# A nanobody against ubiquitin-related modifier 1

The starting design is a 125-residue nanobody that lies against ubiquitin-related modifier 1, using its framework as well as its three binding loops, CDR1, CDR2 and CDR3. All structures and outcomes described here are computed, not measured.

Target sequence: MTTDTEINPESARPEAHGSLSVTVEFTGGLEMLFSNERKHSVTLPARLSDGGRPSISFLLEYLVKNVMKDERKELFMLEDNVRPGILVLINDADWELEGEEKYELQPADNIVFVSTLHGG

Starting binder sequence: EVQLVESGGGVVQPGGSLRLSCAASGFTLDSYSMYWYRQAAGIERELIAAIKRSGKMLYVDSVKGRFTISRDNSENTMYLQMNSLRAEDTGLYYCARHGPGPREREGGNRSGMSWGQGTLVTVSS

Modelled complex:
């Protein structure tokens, strides 16, 4: 029995199998699904098993499986994309201008999910 | 050059109303999705309402039913009608145009968002 039971970070190599860190924010009421915290630091693999890079689609799946604390997944996701009425901002730009769910994440990206309701 | 100028802020009692204006120049307002944000003291700026290029209007739950976004394309101006104001609505209000991000710039980039200077709304008794 040596020291303690704390789990050490596994990501040590920054190149071939490095990590990608992004900030995710939930607003407009969505934060209630994610521990009532607006900001989350999220670390993803820089490369997926197929050699590709993580996209918003990958991030959505990751958030539902690993970060969401509420069982009502339909309040965030519909099928394999965000629920209608959720606005997604990538570095303050509407994702409709950045390729939507296919946008490839970059280090230090800031992704904001805003729950809205249609009016009018 | 792209410019956005907010106006219409002021001091109002709870339950009161204000109408904010966002005058745009350098671009045609109805060709872009347009947004209202607010920033209370000590809090990060939050999106509260949007009018998409299609004309679809979206609101966060906290303002739905009290605030109305609209635009007047002949005046190239967007509006935010704020009714039933509450103390928690106090803050600096900004309009914004979200455009293509500045992906060509490296290091500490801002997106292609254009902001106004903001107009202060104070709701106090």
């Amino acid at each position: 029995m040596t020291t303690d039971t704390e789990i050490n970070p596994e990501s040590a190599r920054p190149e071939a199998h490095g990590s990608l860190s992004v900030t995710v924010e939930f607003t407009g009421g969505l934060e209630m699904l994610f521990s009532n915290e607006r900001k989350h630091s999220v670390t993803l693999p820089a490369r997926l098993s197929d050699g590709g890079r993580p996209s918003i689609s990958f991030l959505l799946e990751y958030l539902v499986k690993n970060v969401m604390k509420d069982e009502r997944k339909e309040l965030f996701m519909l099928e394999d994309n965000v629920r209608p009425g959720i606005l997604v901002l990538i570095n303050d730009a509407d994702w409709e201008l950045e390729g939507e769910e296919k946008y490839e994440l970059q280090p230090a990206d800031n992704i904001v999910f805003v729950s809205t309701l249609h009016g009018g | 050059e792209v410019q956005l100028v907010e106006s219409g802020g002021g001091v109002v009692q709870p339950g009161g109303s204000l109408r904010l204006s966002c005058a745009a120049s350098g671009f045609t307002l109805d060709s872009y999705s347009m947004y209202w944000y607010r920033q209370a003291a000590g809090i990060e700026r939050e999106l509260i309402a949007a009018i998409k290029r299609s004309g679809k209007m979206l609101y966060v739950d906290s303002v739905k039913g009290r605030f109305t976004i609209s635009r007047d394309n002949s005046e190239n101006t967007m509006y935010l009608q704020m009714n039933s104001l509450r103390a928690e609505d106090t803050g600096l209000y900004y309009c914004a145009r979200h455009g293509p991000g500045p992906r060509e710039r490296e290091g500490g980039n801002r997106s292609g968002m254009s902001w106004g200077q903001g107009t202060l709304v104070t709701v106090s008794s």

Numbering runs sequentially along each chain and follows no antibody convention. The binder's CDR2 pairs backbone to backbone with the target's tail at Leu117 and Gly119. Binder Lys52, Arg53 and Arg103 form salt bridges with an acidic patch made of target Asp94, Glu96 and Glu98. In the framework, Glu44 pairs with target Arg38 and Lys39, and Leu47 rests on target Leu87.

Each round edits the parent sequence, the best design so far, and is judged against it.

## CDR2 and the neighboring loops

Round 1 changes binder tyrosine 35 to asparagine, tyrosine 59 to phenylalanine and serine 111 to tyrosine. Tyr35 hydrogen-bonds to target Asp94, Tyr59 lies along target Leu117 and Gly119, and Ser111 has no regular partner. The variant is predicted to lose a great deal of affinity. It cannot be placed reliably on the target, so the loss of Tyr35's bond is only one possible cause.

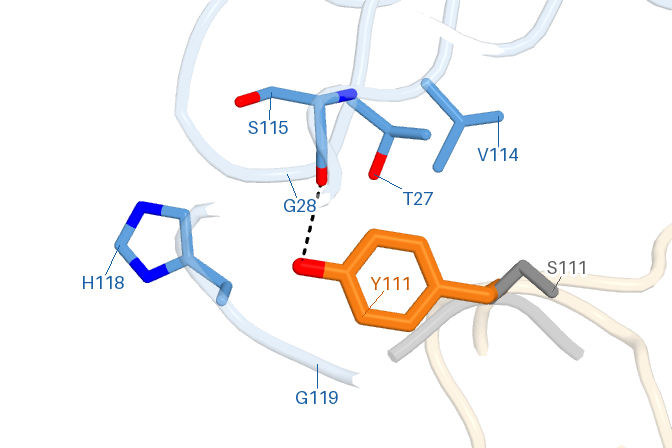
Serine 111 to tyrosine, with the old binder overlaid on the new pose, showing the old side chain in gray, the new in orange, and target residues including Val114, Ser115 and His118 in blue. Dashes in these pictures mark polar contacts in a single prediction; a bond that most other predictions lack is treated as absent in the text.

Round 2 changes methionine 57 to histidine, leucine 58 to serine and histidine 98 to arginine. Met57 and His98 bond to the target backbone at Gly119 and Asp92, respectively, while Leu58 sits against target Leu87, Thr116 and His118. The combination is computed to be strongly unfavorable for binding. Again no dependable pose emerges. Removing leucine's nonpolar bulk may matter, but the edits cannot be separated.

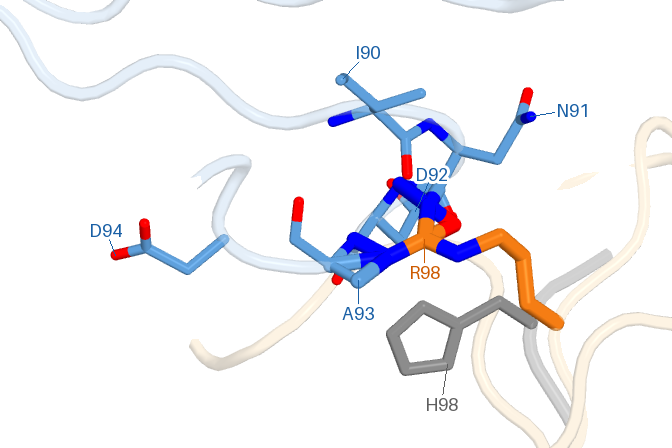
Histidine 98 to arginine near target Asp92, Ala93 and Asp94, with the old binder overlaid on the new pose.

Round 3 changes only methionine 57, the backbone partner of target Gly119, to arginine. So here is how this variant fares: it is expected to bind worse. The backbone bond survives and new contacts form with target Leu89 and His118, but binder Arg45 and Arg53 lose their links to target Arg38 and Glu96. The cost may therefore arise away from the edited site.

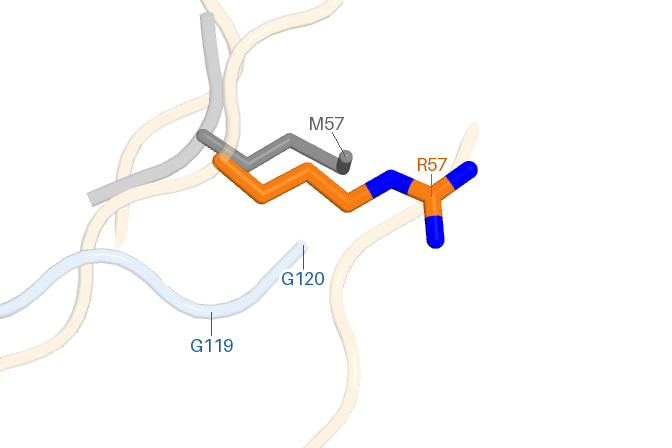
Methionine 57 to arginine beside target Gly119 and Gly120.

Round 4 changes CDR3 proline 100, which grazes target Leu97 and Glu98, to leucine. By prediction, the variant probably binds about equally, and the edit is not kept. Leucine only brushes target Leu97, which suggests a peripheral position with room for either side chain.

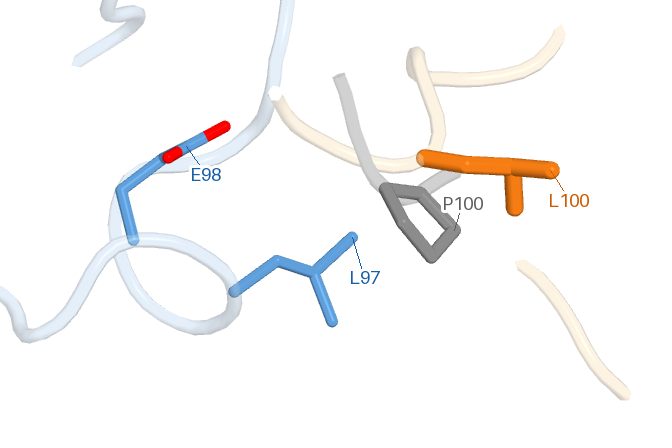
Proline 100 to leucine beside target Leu97 and Glu98.

Round 5 changes lysine 56 to serine, tyrosine 59 to tryptophan and glycine 99 to tryptophan. Lys56 leans on target His118, Tyr59 follows the tail, and Gly99 lightly touches target Ala93 and Leu97. The variant loses predicted affinity. Trp59 preserves the tail contacts, but Ser56 lets go of His118 and Trp99 finds little to touch. Either lost packing or unproductive bulk could be responsible.

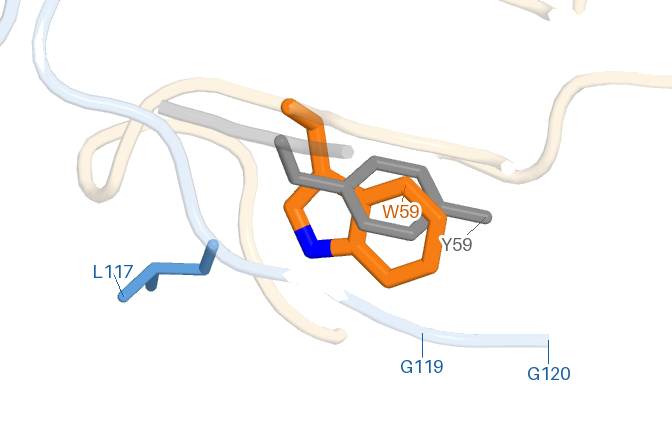
Tyrosine 59 to tryptophan beside target Leu117, Gly119 and Gly120.

Round 6 changes methionine 57 to arginine, proline 102 to arginine and arginine 110 to proline. Of the old residues, only Met57 has a steady contact, its backbone bond to target Gly119. The combination is predicted to be strongly favorable for binding and becomes the parent sequence.

Here Arg57 and Pro110 have no lasting partners, Arg102 skims target Glu98 and Tyr103, and the backbone of binder Met113 gains a bond to target Asp92. These contacts hardly explain so large a gain. Since Arg57 alone is unfavorable, one or both CDR3 edits likely contribute, perhaps by changing the loop's preferred shape.

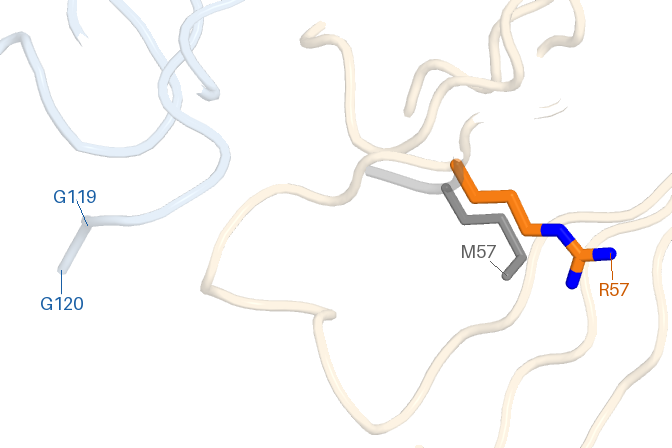
Methionine 57 to arginine in the triple variant, near target Gly119 and Gly120.

## The loops around the acidic patch

Round 7 changes lysine 56 to glutamate, proline 100 to leucine and glycine 101 to proline. In this parent Lys56 has no stable contact, and the other two only skirt the target around Ala93 and Glu98. The upshot for this variant is that it binds better in the prediction, and all three edits are carried forward.

Glu56 rests against target His118 and hydrogen-bonds to it, while Pro101 settles on target Leu97 and Glu98. Proline may both stiffen the loop and offer a compact surface to the target's helix, though its share of the gain is not isolated.

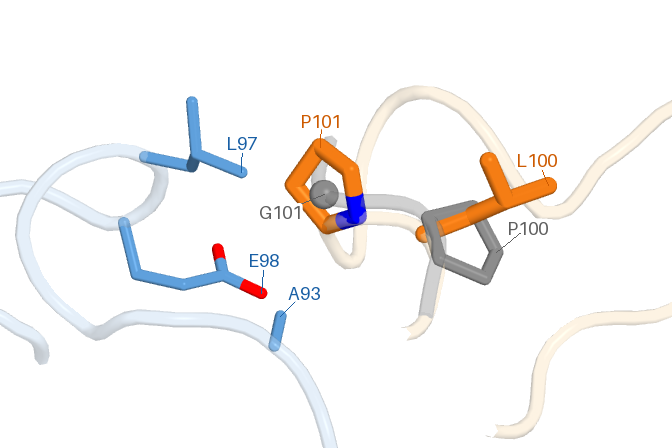
Glycine 101 to proline and proline 100 to leucine beside target Ala93, Leu97 and Glu98.

Round 8 changes CDR1 serine 33, in glancing contact with target Asp94 and Glu96, to asparagine. As modelled, the variant probably binds worse. Asn33 hydrogen-bonds to both acids, but binder Glu44, Glu56 and Arg102 lose polar links to target Arg38, His118 and Glu98, respectively. Accommodating the longer side chain may cost more than its new bonds return.

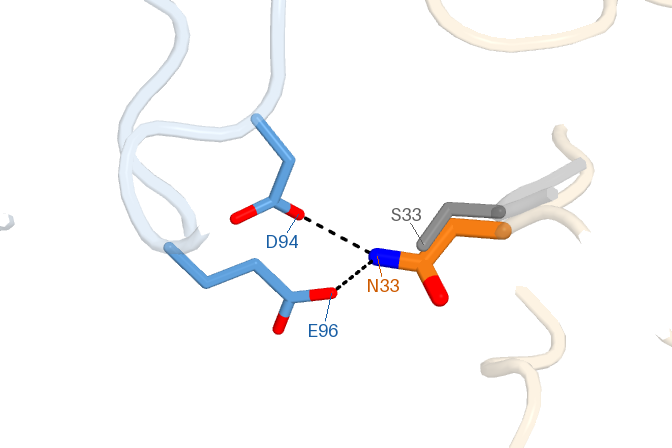
Serine 33 to asparagine beside target Asp94 and Glu96.

Round 9 changes arginine 57 to tyrosine, leucine 58 to valine and arginine 102 to leucine. In the current parent, Arg57 pairs with the backbone of target Gly119, Leu58 covers target Thr116 and His118, and Arg102 engages target Glu98 and Gln106. The variant loses computed affinity. Tyr57 keeps the backbone bond, but Val58 reaches only Thr116 and Leu102 scarcely meets Glu98. The shorter side chains plausibly thin the interface in both places.

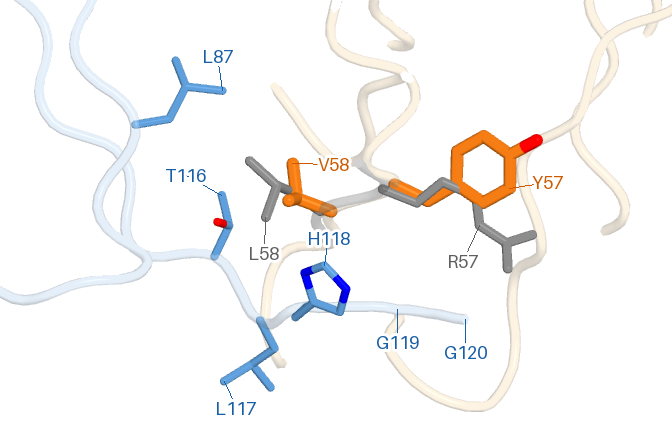
Leucine 58 to valine and arginine 57 to tyrosine near target Leu87 and the tail from Thr116 to Gly120.

Round 10 changes proline 101, seated on target Leu97 and Glu98, to arginine. The edit is modelled as strongly unfavorable for binding. Despite the nearby acids, Arg101 finds no steady partner, and binder Glu56 loses its hold on target His118. A compact fit seems to matter more here than complementary charge.

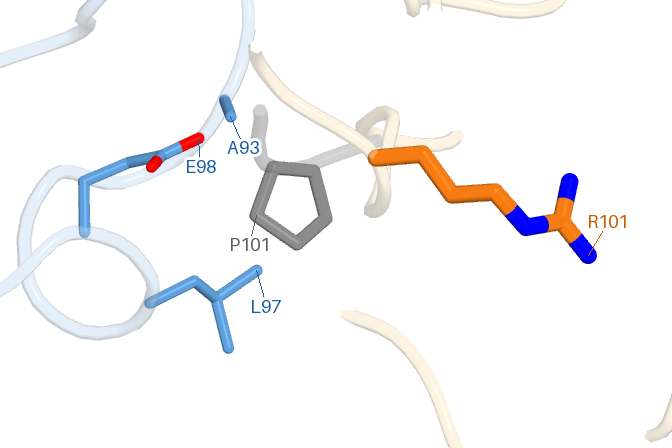
Proline 101 to arginine near target Ala93, Leu97 and Glu98.

Round 11 changes arginine 53 to tyrosine, glycine 99 to threonine and proline 101 to asparagine. Arg53 brushes target Glu96 and Leu97, Gly99 shares a backbone bond with target Asp92, and Pro101 lies on the helix. Here is the result for this variant: it is expected to bind far worse. All three new residues make only marginal contact. Losing the Asp92 bond and the helix packing together probably loosens CDR3.

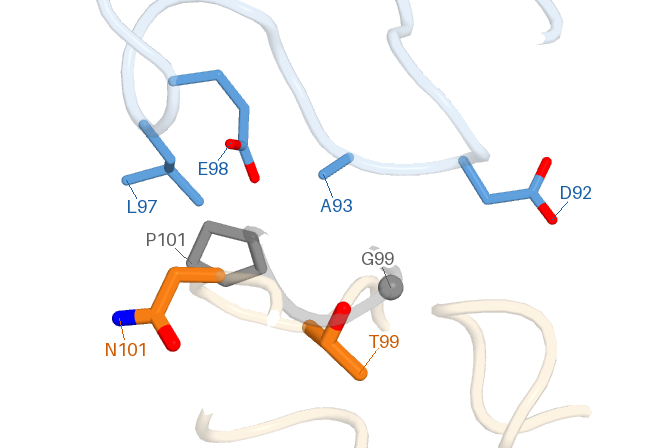
Proline 101 to asparagine and glycine 99 to threonine near target Asp92, Ala93, Leu97 and Glu98.

## CDR3 and its base

Round 12 changes binder histidine 98, which rests on target Leu97, to glutamate. The variant probably binds slightly better, by prediction, and becomes the parent sequence. The glutamate hydrogen-bonds to the backbone of target Asp94, and binder Arg53 now lies against Leu97. The new carboxylate is also close to Asp94's negative charge, which may limit the benefit.

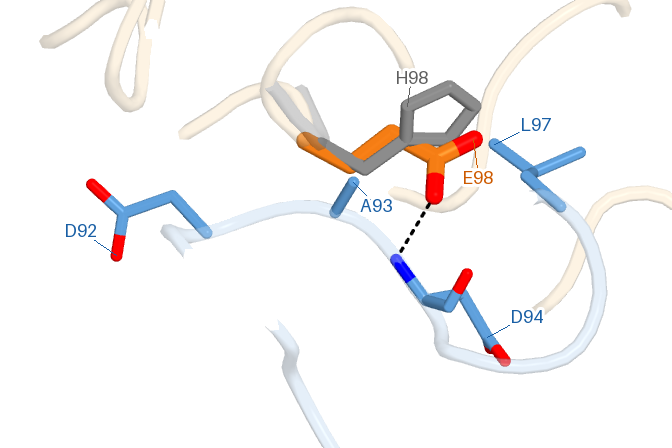
Histidine 98 to glutamate beside target Asp92, Ala93, Asp94 and Leu97.

Round 13 changes glutamate 56 to lysine, proline 101 to serine and arginine 103 to serine. Glu56 touches target His118, Pro101 sits on the helix, and Arg103 now has no regular partner. The variant roughly keeps its predicted affinity, and the parent sequence stands. Lys56 still meets His118, and both serines hydrogen-bond to target Glu98, with Ser101 also packing against it. Small polar side chains may thus make up for the missing proline ring.

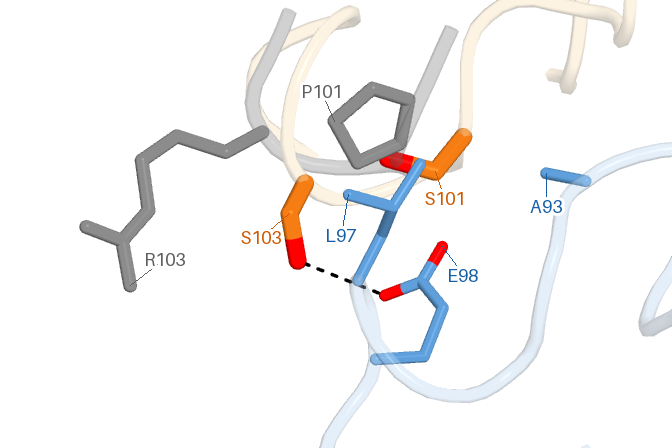
Proline 101 to serine and arginine 103 to serine near target Ala93, Leu97 and Glu98.

Round 14 changes arginine 57 to threonine, proline 110 to glutamate and methionine 113 to lysine. Arg57 pairs with target Gly119, Pro110 has no lasting contact, and Met113 lies against target Asp92 and bonds to it through its own backbone. Together the edits are predicted to be strongly unfavorable for binding. Thr57 keeps its bond, Glu110 remains unengaged, and Lys113 trades the backbone bond for a salt bridge to Asp92. The contacts leave the size of the loss unexplained, though a change in loop shape is possible.

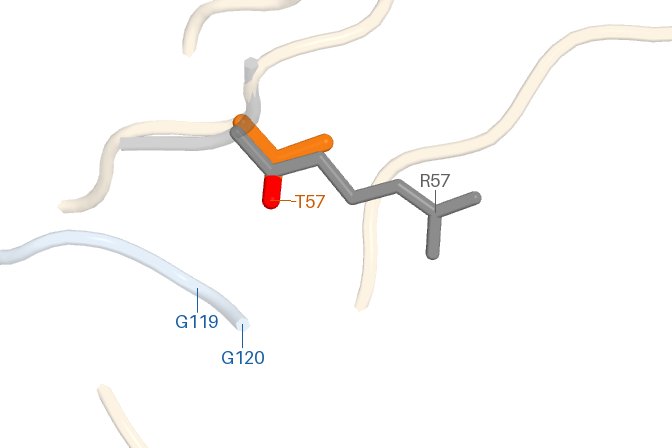
Arginine 57 to threonine beside target Gly119 and Gly120.

Round 15 changes only glycine 99, the backbone partner of target Asp92, to methionine. For this variant it comes down to this: computed binding is far worse. Met99 retains the bond and adds packing on Asp92, yet framework Glu44 and Leu47 lose target Arg38 and Leu87. A side chain here may disturb the seating of the whole binder, or the loop may need glycine's backbone freedom.

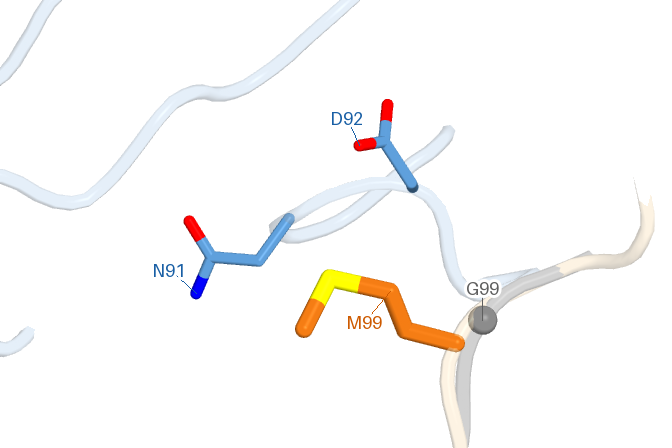
Glycine 99 to methionine beside target Asn91 and Asp92.

Round 16 changes tyrosine 59 to lysine, glycine 99 to isoleucine and proline 110 to threonine. Tyr59 holds target Leu117 and Gly119, Gly99 bonds to target Asp92, and Pro110 has no steady partner. As modelled, the variant probably binds far worse. The binder shifts on the target, Lys59 keeps only the Leu117 bond, and Ile99 presses on Asp92 and Ala93 without the backbone bond. Salt bridges to target Arg38 and Asp94 also disappear. Bulk at position 99 is a likely contributor, as every variant that replaces this glycine fares worse.

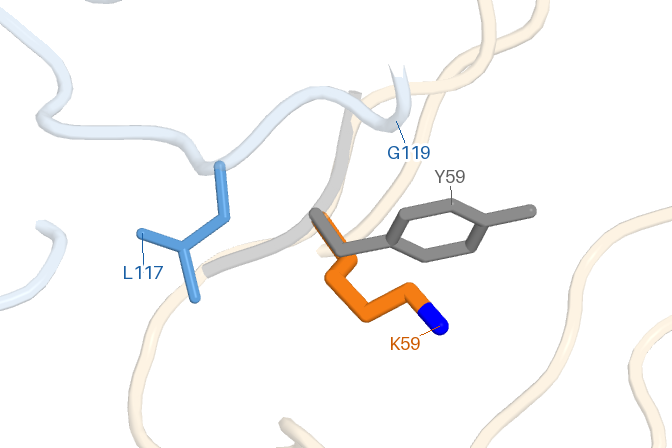
Tyrosine 59 to lysine beside target Leu117 and Gly119.

## The interface as a whole

The best design is the round 12 variant, which has a confidently modelled interface and is predicted to bind far better than the start. It carries Arg57, Arg102 and Pro110 from round 6, Glu56, Leu100 and Pro101 from round 7, and Glu98 from round 12.

Its sequence: EVQLVESGGGVVQPGGSLRLSCAASGFTLDSYSMYWYRQAAGIERELIAAIKRSGERLYVDSVKGRFTISRDNSENTMYLQMNSLRAEDTGLYYCAREGLPRREREGGNPSGMSWGQGTLVTVSS

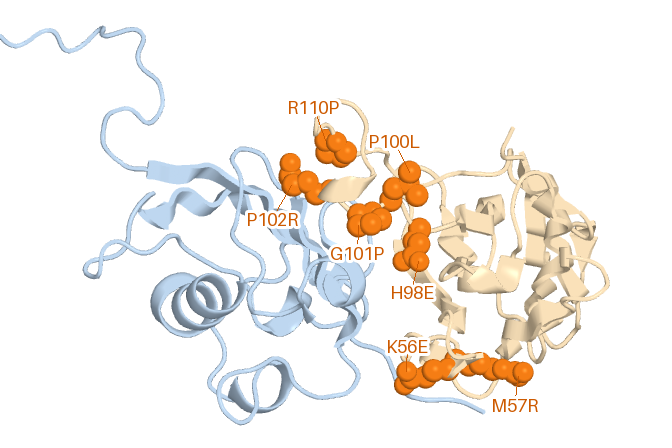
The whole final complex, with the target in pale blue, the binder in pale orange and side chains that differ from the start as orange spheres.

Along the target's tail, the predictions favor backbone pairing through binder positions 57 and 59, with Leu58 against target Thr116 and Tyr59 against Gly119. The best design also retains an acid at 44 for target Arg38 and Lys39, a nonpolar side chain at 47 for target Leu87, and a base at 52 for target Asp94 and Glu96, although no edit tests these positions.

In CDR3, they favor glycine at 99 beside target Asp92 and a compact residue at 101 against the helix, either proline or, with accompanying edits, serine. Glutamate has a slight edge over histidine at binder position 98. Arg102, which reaches target Glu98, Tyr103 and Gln106, is supported only in combination with other edits, as are Pro110 and the retention of Met113 against target Asp92.

The predictions disfavor added bulk at 99, arginine at 101 and asparagine at 33. On this target, a new hydrogen bond or salt bridge is no assurance of better predicted binding, particularly when contacts elsewhere are lost.